# An antibody Fv against Deinococcus radiodurans DR_0483

On the UPF0225 protein DR_0483 from Deinococcus radiodurans, this antibody Fv covers a patch of aromatic and methionine side chains, bordered by loops and strands rich in acidic residues.

Target sequence: MSRPTGPQFWPPFKPCPCGSGRSYAACCQPFHTGERDAPTPEALMRSRYAAYALADADYVRRTWHPDTVPAELDLNDGVKYTGLRIHRAEGDEVEFTASMKGPDGQPHNMRERSRFVQLDGRWVYLDAAE

Starting Fv: VH: EVQLVESGAEVKKPGSSVKVSCKASGYTSSNSRIHWVRQAPGQGLEWMGGIVLYYGKTYYAQKFQGRVTITADESTSTAYMELSSLRSEDTAVYYCAREEKNWLYKKVVWGQGTTVTVSS VL: QSALTQPASVSGSLGQSVTISCTGTSSDNIEDNKVSWYQQHPGKAPNLMIYETFRSSGVSNRFSGSKSGNTASLTISGLQAEDEADYYCSSSKGRRTVVFGGGTKLTVL

Structure prediction before any mutation:
Amino acid sequence: MSRPTGPQFWPPFKPCPCGSGRSYAACCQPFHTGERDAPTPEALMRSRYAAYALADADYVRRTWHPDTVPAELDLNDGVKYTGLRIHRAEGDEVEFTASMKGPDGQPHNMRERSRFVQLDGRWVYLDAAE
Amino acid sequence: EVQLVESGAEVKKPGSSVKVSCKASGYTSSNSRIHWVRQAPGQGLEWMGGIVLYYGKTYYAQKFQGRVTITADESTSTAYMELSSLRSEDTAVYYCAREEKNWLYKKVVWGQGTTVTVSS
Amino acid sequence: QSALTQPASVSGSLGQSVTISCTGTSSDNIEDNKVSWYQQHPGKAPNLMIYETFRSSGVSNRFSGSKSGNTASLTISGLQAEDEADYYCSSSKGRRTVVFGGGTKLTVL
């Protein structure tokens, strides 16, 4: 396969894939490059969504708790991310809906209430709460 | 790939208990749930309960509350389901299923099934 | 009580399409739940085919899933003899508990 193994390029001046309304450079790019850590569960959630959208598997994995990270993570699956809506962000939880289209063009909405914890001073994704 | 092997078939008397084991092949992830599902002859699938491995937290279908106990041993990658006070209607195939999912996908691996026959 | 209703049986001819429905109740609505579809051949363990609308690894694109309101549907196109099996939907209620539908026997004519 000649498919790229790294994340999709996204111009820093374009709106961030997370839908915040800020440019990528002003929103999630500093977290993706490692310049800064996401300061809150909501910021982490937005940055992880943007990483899914850009097929940045390394960022998704390194921001996942090591005890709960899946063995395999393939983001070159033909999924297109079409929106993110944050319903609630309180304490260590974020509830959201991610909208996407599968490789066959079918729309999907995935609603989740996610838990986050701090590990060595940084936020990581733990799992989906009840 | 994960494979699940359940313990062998059992023939039991009414009033006794059965404990079925479910061993995963060498791969492990605490981001997994183990479910126990039974199927009586000619009937549909019936969820009995499960365990969330990361927390060790168990959940049971209301119908089985008080009769079923689900446990897991991380050191041997084995889950157990014990059903007590057996009756003839508990005759069924008992499956374990290991579930791993994230917001993009779900993967479920099933054991081969354990036949439990309850008769006098 | 059973929260998911499926037809007891459906049939279709080789090469045709069939749709199997899975409907929640008013009190156990599945609109916001995660719905899965399993295939079970006689004497075998069930096999995950569809999670929501995503096909499981190795599953033919002849299988597709959808959900509209309180009803989920499994559609199988280009029916083949090997598709003859029992099909179950499931819903994760409260993300901790699982409910299965009663099952649908698919007969390929």

Numbering is sequential along each chain. All structures and binding changes here are computed, with none measured in the lab. Each variant is compared with the parent sequence, the best design up to that point.

## The CDR3 loops and their surroundings

Heavy-chain W103 rests against target M45, Y49, Y52, F96, A98 and M110. If we introduce W103F, does binding go down?

Prediction: No, it holds about steady. The pose shifts, and phenylalanine trades target M45 and Y49 for Y81, M100 and E112, suggesting that either ring suits this patch. The mutation is not kept.

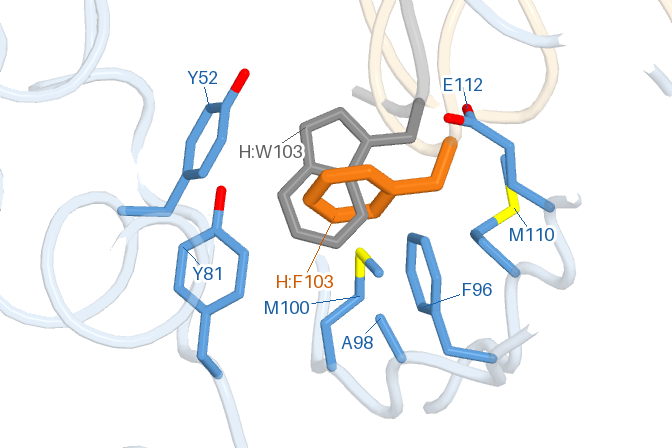
Heavy-chain W103F, with the old side chain gray, the new one orange and target residues, including Y52, Y81 and F96, blue. Here and below, any dashes link polar atoms that lie close in one sampled model; the discussion ignores those that don't recur across predictions.

Heavy-chain S30 shares a backbone hydrogen bond with target D67, and light-chain G94 grazes target E130. How should heavy-chain S30N + light-chain G94R rank against the parent sequence?

Prediction: Below it. No reliable pose emerges, so contacts cannot explain the loss.

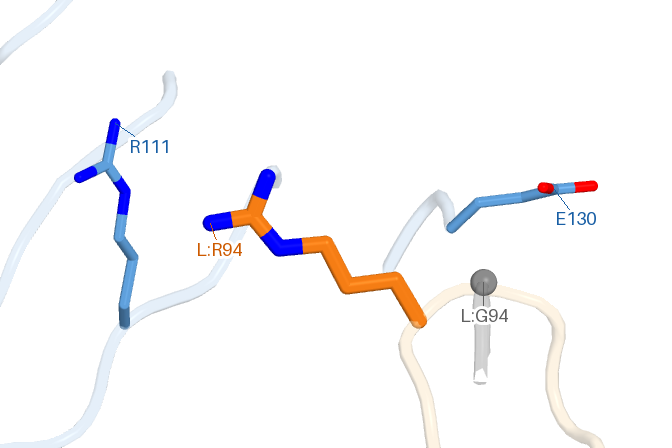
Light-chain G94R with target R111 and E130.

Heavy-chain N102 only brushes target W64 and P70, while W103 occupies the aromatic patch. Tighter or looser binding after heavy-chain N102I + W103F?

Prediction: Much tighter, and both mutations carry forward. Isoleucine settles against target P70, phenylalanine meets target Y52, Y81 and F96, and heavy-chain K101 gains a salt bridge to target E112. Since W103F alone is neutral, the gain probably reflects isoleucine's nonpolar fit against proline, perhaps helped by the smaller ring next door.

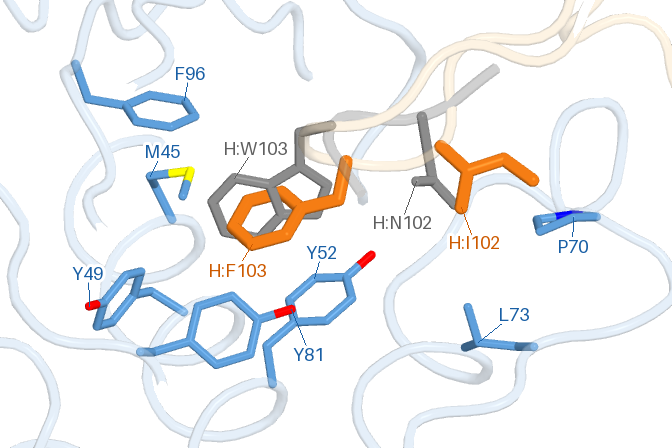
Heavy-chain N102I + W103F with target Y52, P70, Y81 and F96.

## CDR-H1 and the CDR2 loops

Heavy-chain S30 bonds to the backbone of target D67, while heavy-chain V52 has no lasting contact. Is S30G + V52D worth pursuing for binding?

Prediction: No, it binds worse. Glycine preserves the bond, but the aspartate lies near target D127, and heavy-chain Y55 loses its hydrogen bond to target R115. Repulsion between acids may outweigh a new salt bridge from heavy-chain R33 to target E130.

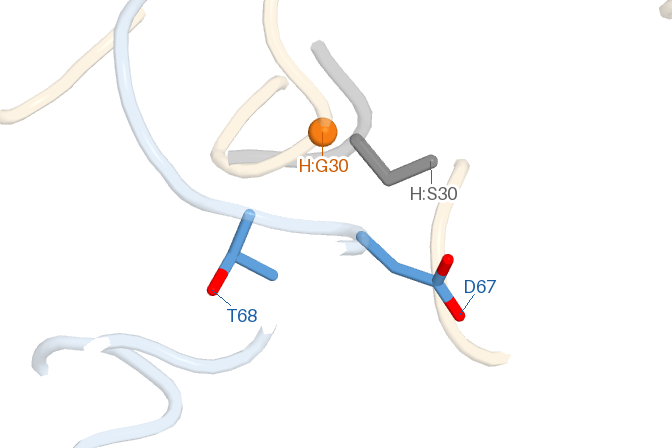
Heavy-chain S30G with target D67 and T68.

Light-chain T53 hydrogen-bonds to target H108. Does T53Q push affinity up or down?

Prediction: Down, by a lot. Glutamine bonds to target D104 as well as H108, but the Fv adopts a different pose. The longer side chain may not fit the original arrangement.

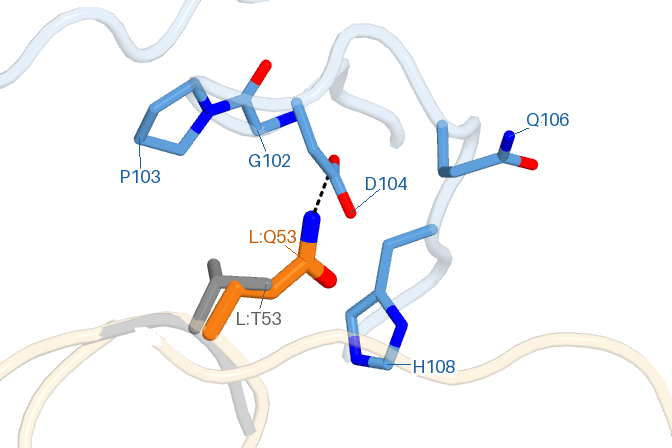
Light-chain T53Q with target D104 and H108, the old binder overlaid on the new pose.

Heavy-chain S30 still holds target D67 through its backbone. If we introduce S30N alone, does binding go down?

Prediction: No, it stays about level, and serine remains. Asparagine only skims D67, but new contacts from heavy-chain E100 to target P70 and A71 may compensate. This hints that light-chain G94R drives the earlier paired loss, although the parent sequence differs.

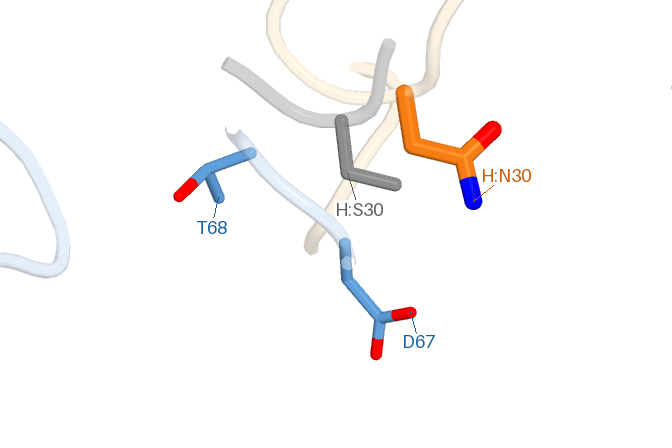
Heavy-chain S30N with target D67 and T68.

With the same backbone bond to target D67 at stake, how should heavy-chain S30G alone rank against the parent sequence?

Prediction: Above it, so glycine carries forward. The contacts are unchanged and do not explain the gain, though glycine may let the loop take its bound shape with less strain. Heavy-chain V52D now looks responsible for the loss when the two are combined.

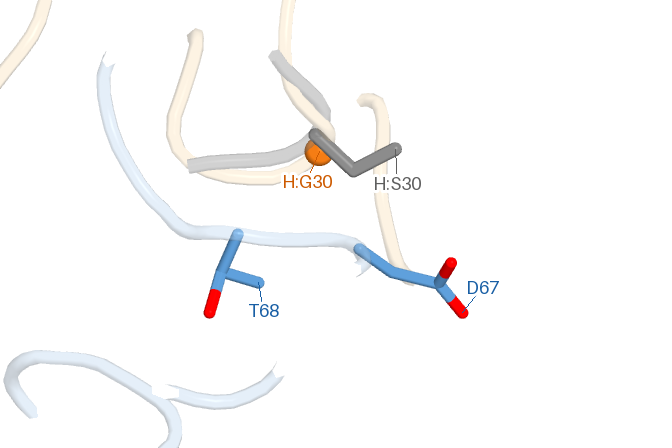
Heavy-chain S30G beside target D67 and T68.

## The rim of the interface

Heavy-chain I102 leans on target P70, and heavy-chain Y105 lightly touches target D77 and V79. Tighter or looser binding after I102E + Y105F?

Prediction: Looser. Glutamate still reaches P70 and phenylalanine makes only glancing contacts, while heavy-chain Y54 lets go of target D67 and T68. A charge against the nonpolar proline is a plausible cost, but neither mutation is tested alone.

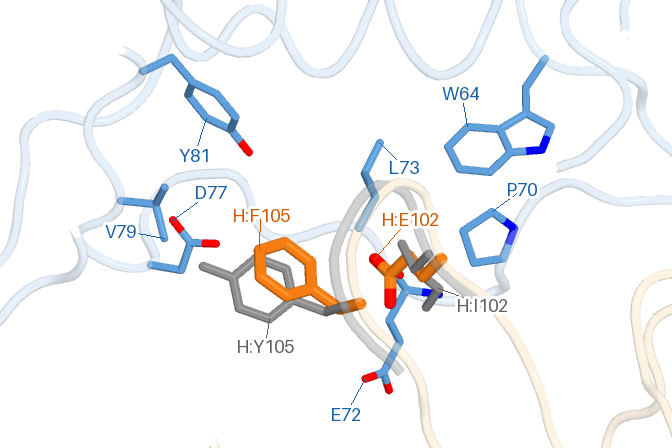
Heavy-chain I102E + Y105F with target P70, D77, V79 and Y81.

Light-chain K93 has no consistent contact with the target. Is K93T worth pursuing?

Prediction: Not for binding, which is essentially unchanged. Threonine also stays out of contact, which probably explains the tolerance. The parent sequence stands.

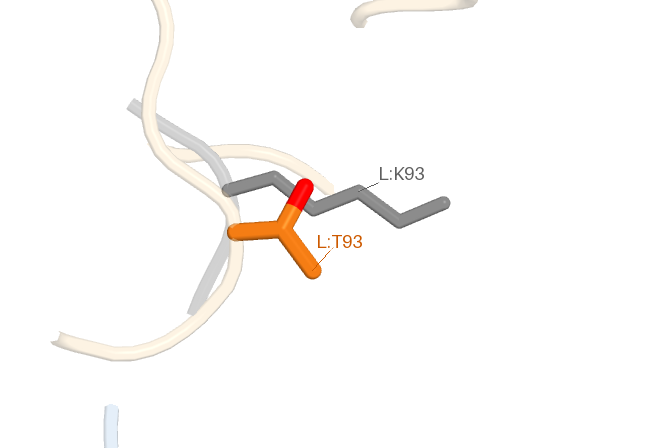
Light-chain K93T, with no target residue near enough to draw.

Heavy-chain Y105 sits at the edge of target D77 and V79, and light-chain K93 has no partner. Does heavy-chain Y105L + light-chain K93D push affinity up or down?

Prediction: Neither direction, it seems, and the pair is set aside. Leucine just reaches target D77, and aspartate finds no steady contact. Both positions appear peripheral in this parent sequence.

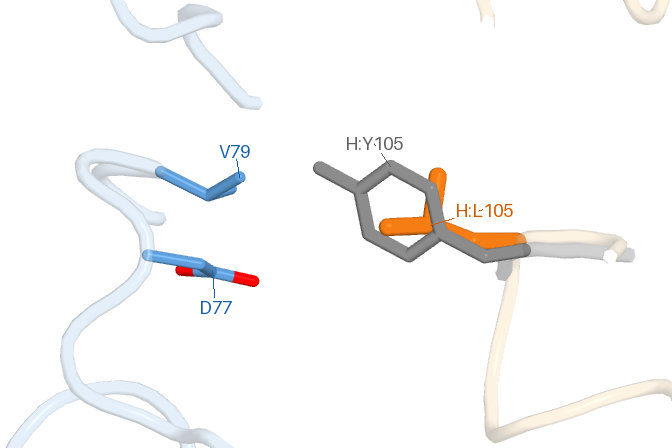
Heavy-chain Y105L with target D77 and V79.

Heavy-chain Y27 hydrogen-bonds to the backbone of target V69 and lies against P70 and A71, while heavy-chain S29 touches target T68. If we introduce Y27V + S29Y, does binding go down?

Prediction: Yes, it drops. Valine loses touch with the target. The new tyrosine covers target V69, P70 and A71 without restoring the hydrogen bond, suggesting that the ring's exact placement matters.

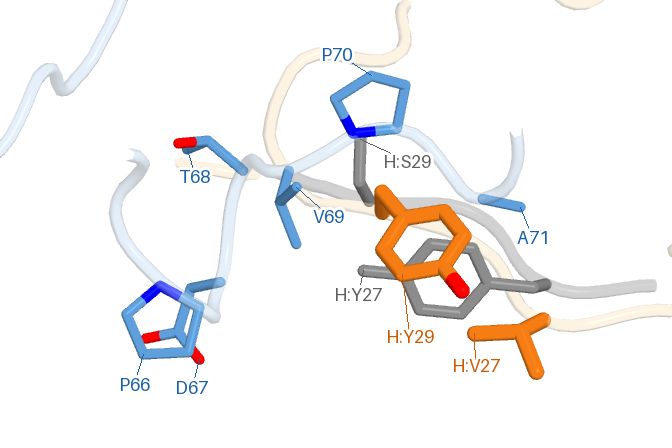
Heavy-chain Y27V + S29Y with target T68, V69, P70 and A71.

## In and around the CDR-H3 tip

Heavy-chain Y105 makes only faint contact with target D77 and V79. How should Y105P rank against the parent sequence?

Prediction: Far below it. There is no dependable pose to inspect. Leucine appears tolerated here, so the likely problem is proline's constrained backbone, which could misplace the neighbouring residues of the loop.

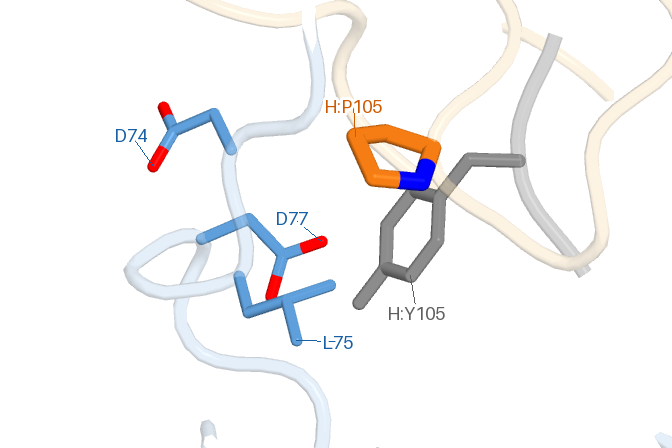
Heavy-chain Y105P with target D74, L75 and D77, the old binder overlaid on the new pose.

Heavy-chain L104 nestles against target A98, M100 and M110. Tighter or looser binding after L104M?

Prediction: Tighter, and the mutation is kept. Methionine contacts target V79, M100 and M110. Beside it, heavy-chain F103 gains target A98 and M110, and heavy-chain Y105 hydrogen-bonds to target D77. The flexible, unbranched side chain may help the whole tip settle.

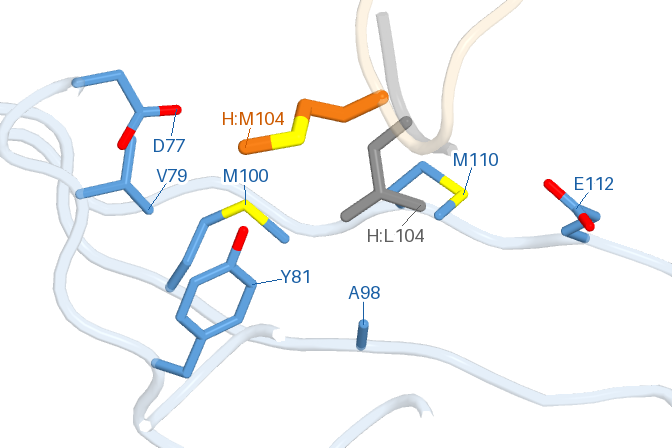
Heavy-chain L104M with target V79, A98, M100 and M110.

## Contacts with the target's backbone

Heavy-chain G30 bonds to the backbone of target D67, and light-chain R95 rests on target A128 and bonds to its backbone. Is heavy-chain G30N + light-chain R95Y worth pursuing for binding?

Prediction: No, it binds far worse. Both bonds survive, but heavy-chain Y27 and Y55 lose theirs to target V69 and R115, respectively. Giving up glycine probably contributes, though the two mutations' shares cannot be separated.

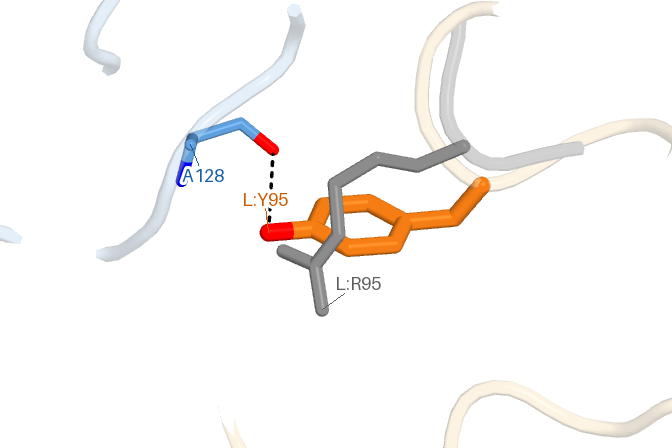
Light-chain R95Y with target A128.

## The whole interface

The best design carries heavy-chain S30G + N102I + W103F + L104M. It has a confidently modelled interface and is predicted to bind far better than the starting Fv.

Final Fv: VH: EVQLVESGAEVKKPGSSVKVSCKASGYTSGNSRIHWVRQAPGQGLEWMGGIVLYYGKTYYAQKFQGRVTITADESTSTAYMELSSLRSEDTAVYYCAREEKIFMYKKVVWGQGTTVTVSS VL: QSALTQPASVSGSLGQSVTISCTGTSSDNIEDNKVSWYQQHPGKAPNLMIYETFRSSGVSNRFSGSKSGNTASLTISGLQAEDEADYYCSSSKGRRTVVFGGGTKLTVL

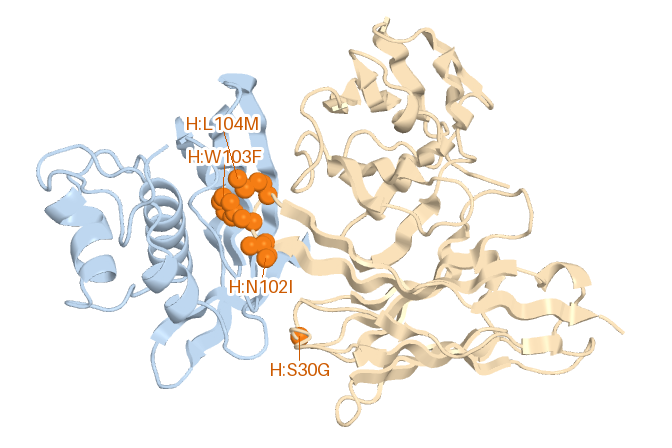
The final complex, with the target pale blue, the binder pale orange and side chains that differ from the start as orange spheres.

The predictions favor a hydrophobic CDR-H3 tip: isoleucine at heavy-chain 102 against target P70, an aromatic ring at 103 against target Y52, Y81 and F96, and methionine at 104 against target V79, M100 and M110. Around it, they favor glycine at heavy-chain 30, tyrosine at heavy-chain 27 and compact threonine at light-chain 53. Heavy-chain K101 and light-chain R55, never varied, supply positive partners for target E112 and D104.

They disfavor proline at heavy-chain 105 and glutamine at light-chain 53. Paired mutations also argue, less firmly, against acids at heavy-chain 52 and 102, arginine at light-chain 94 and tyrosine at light-chain 95.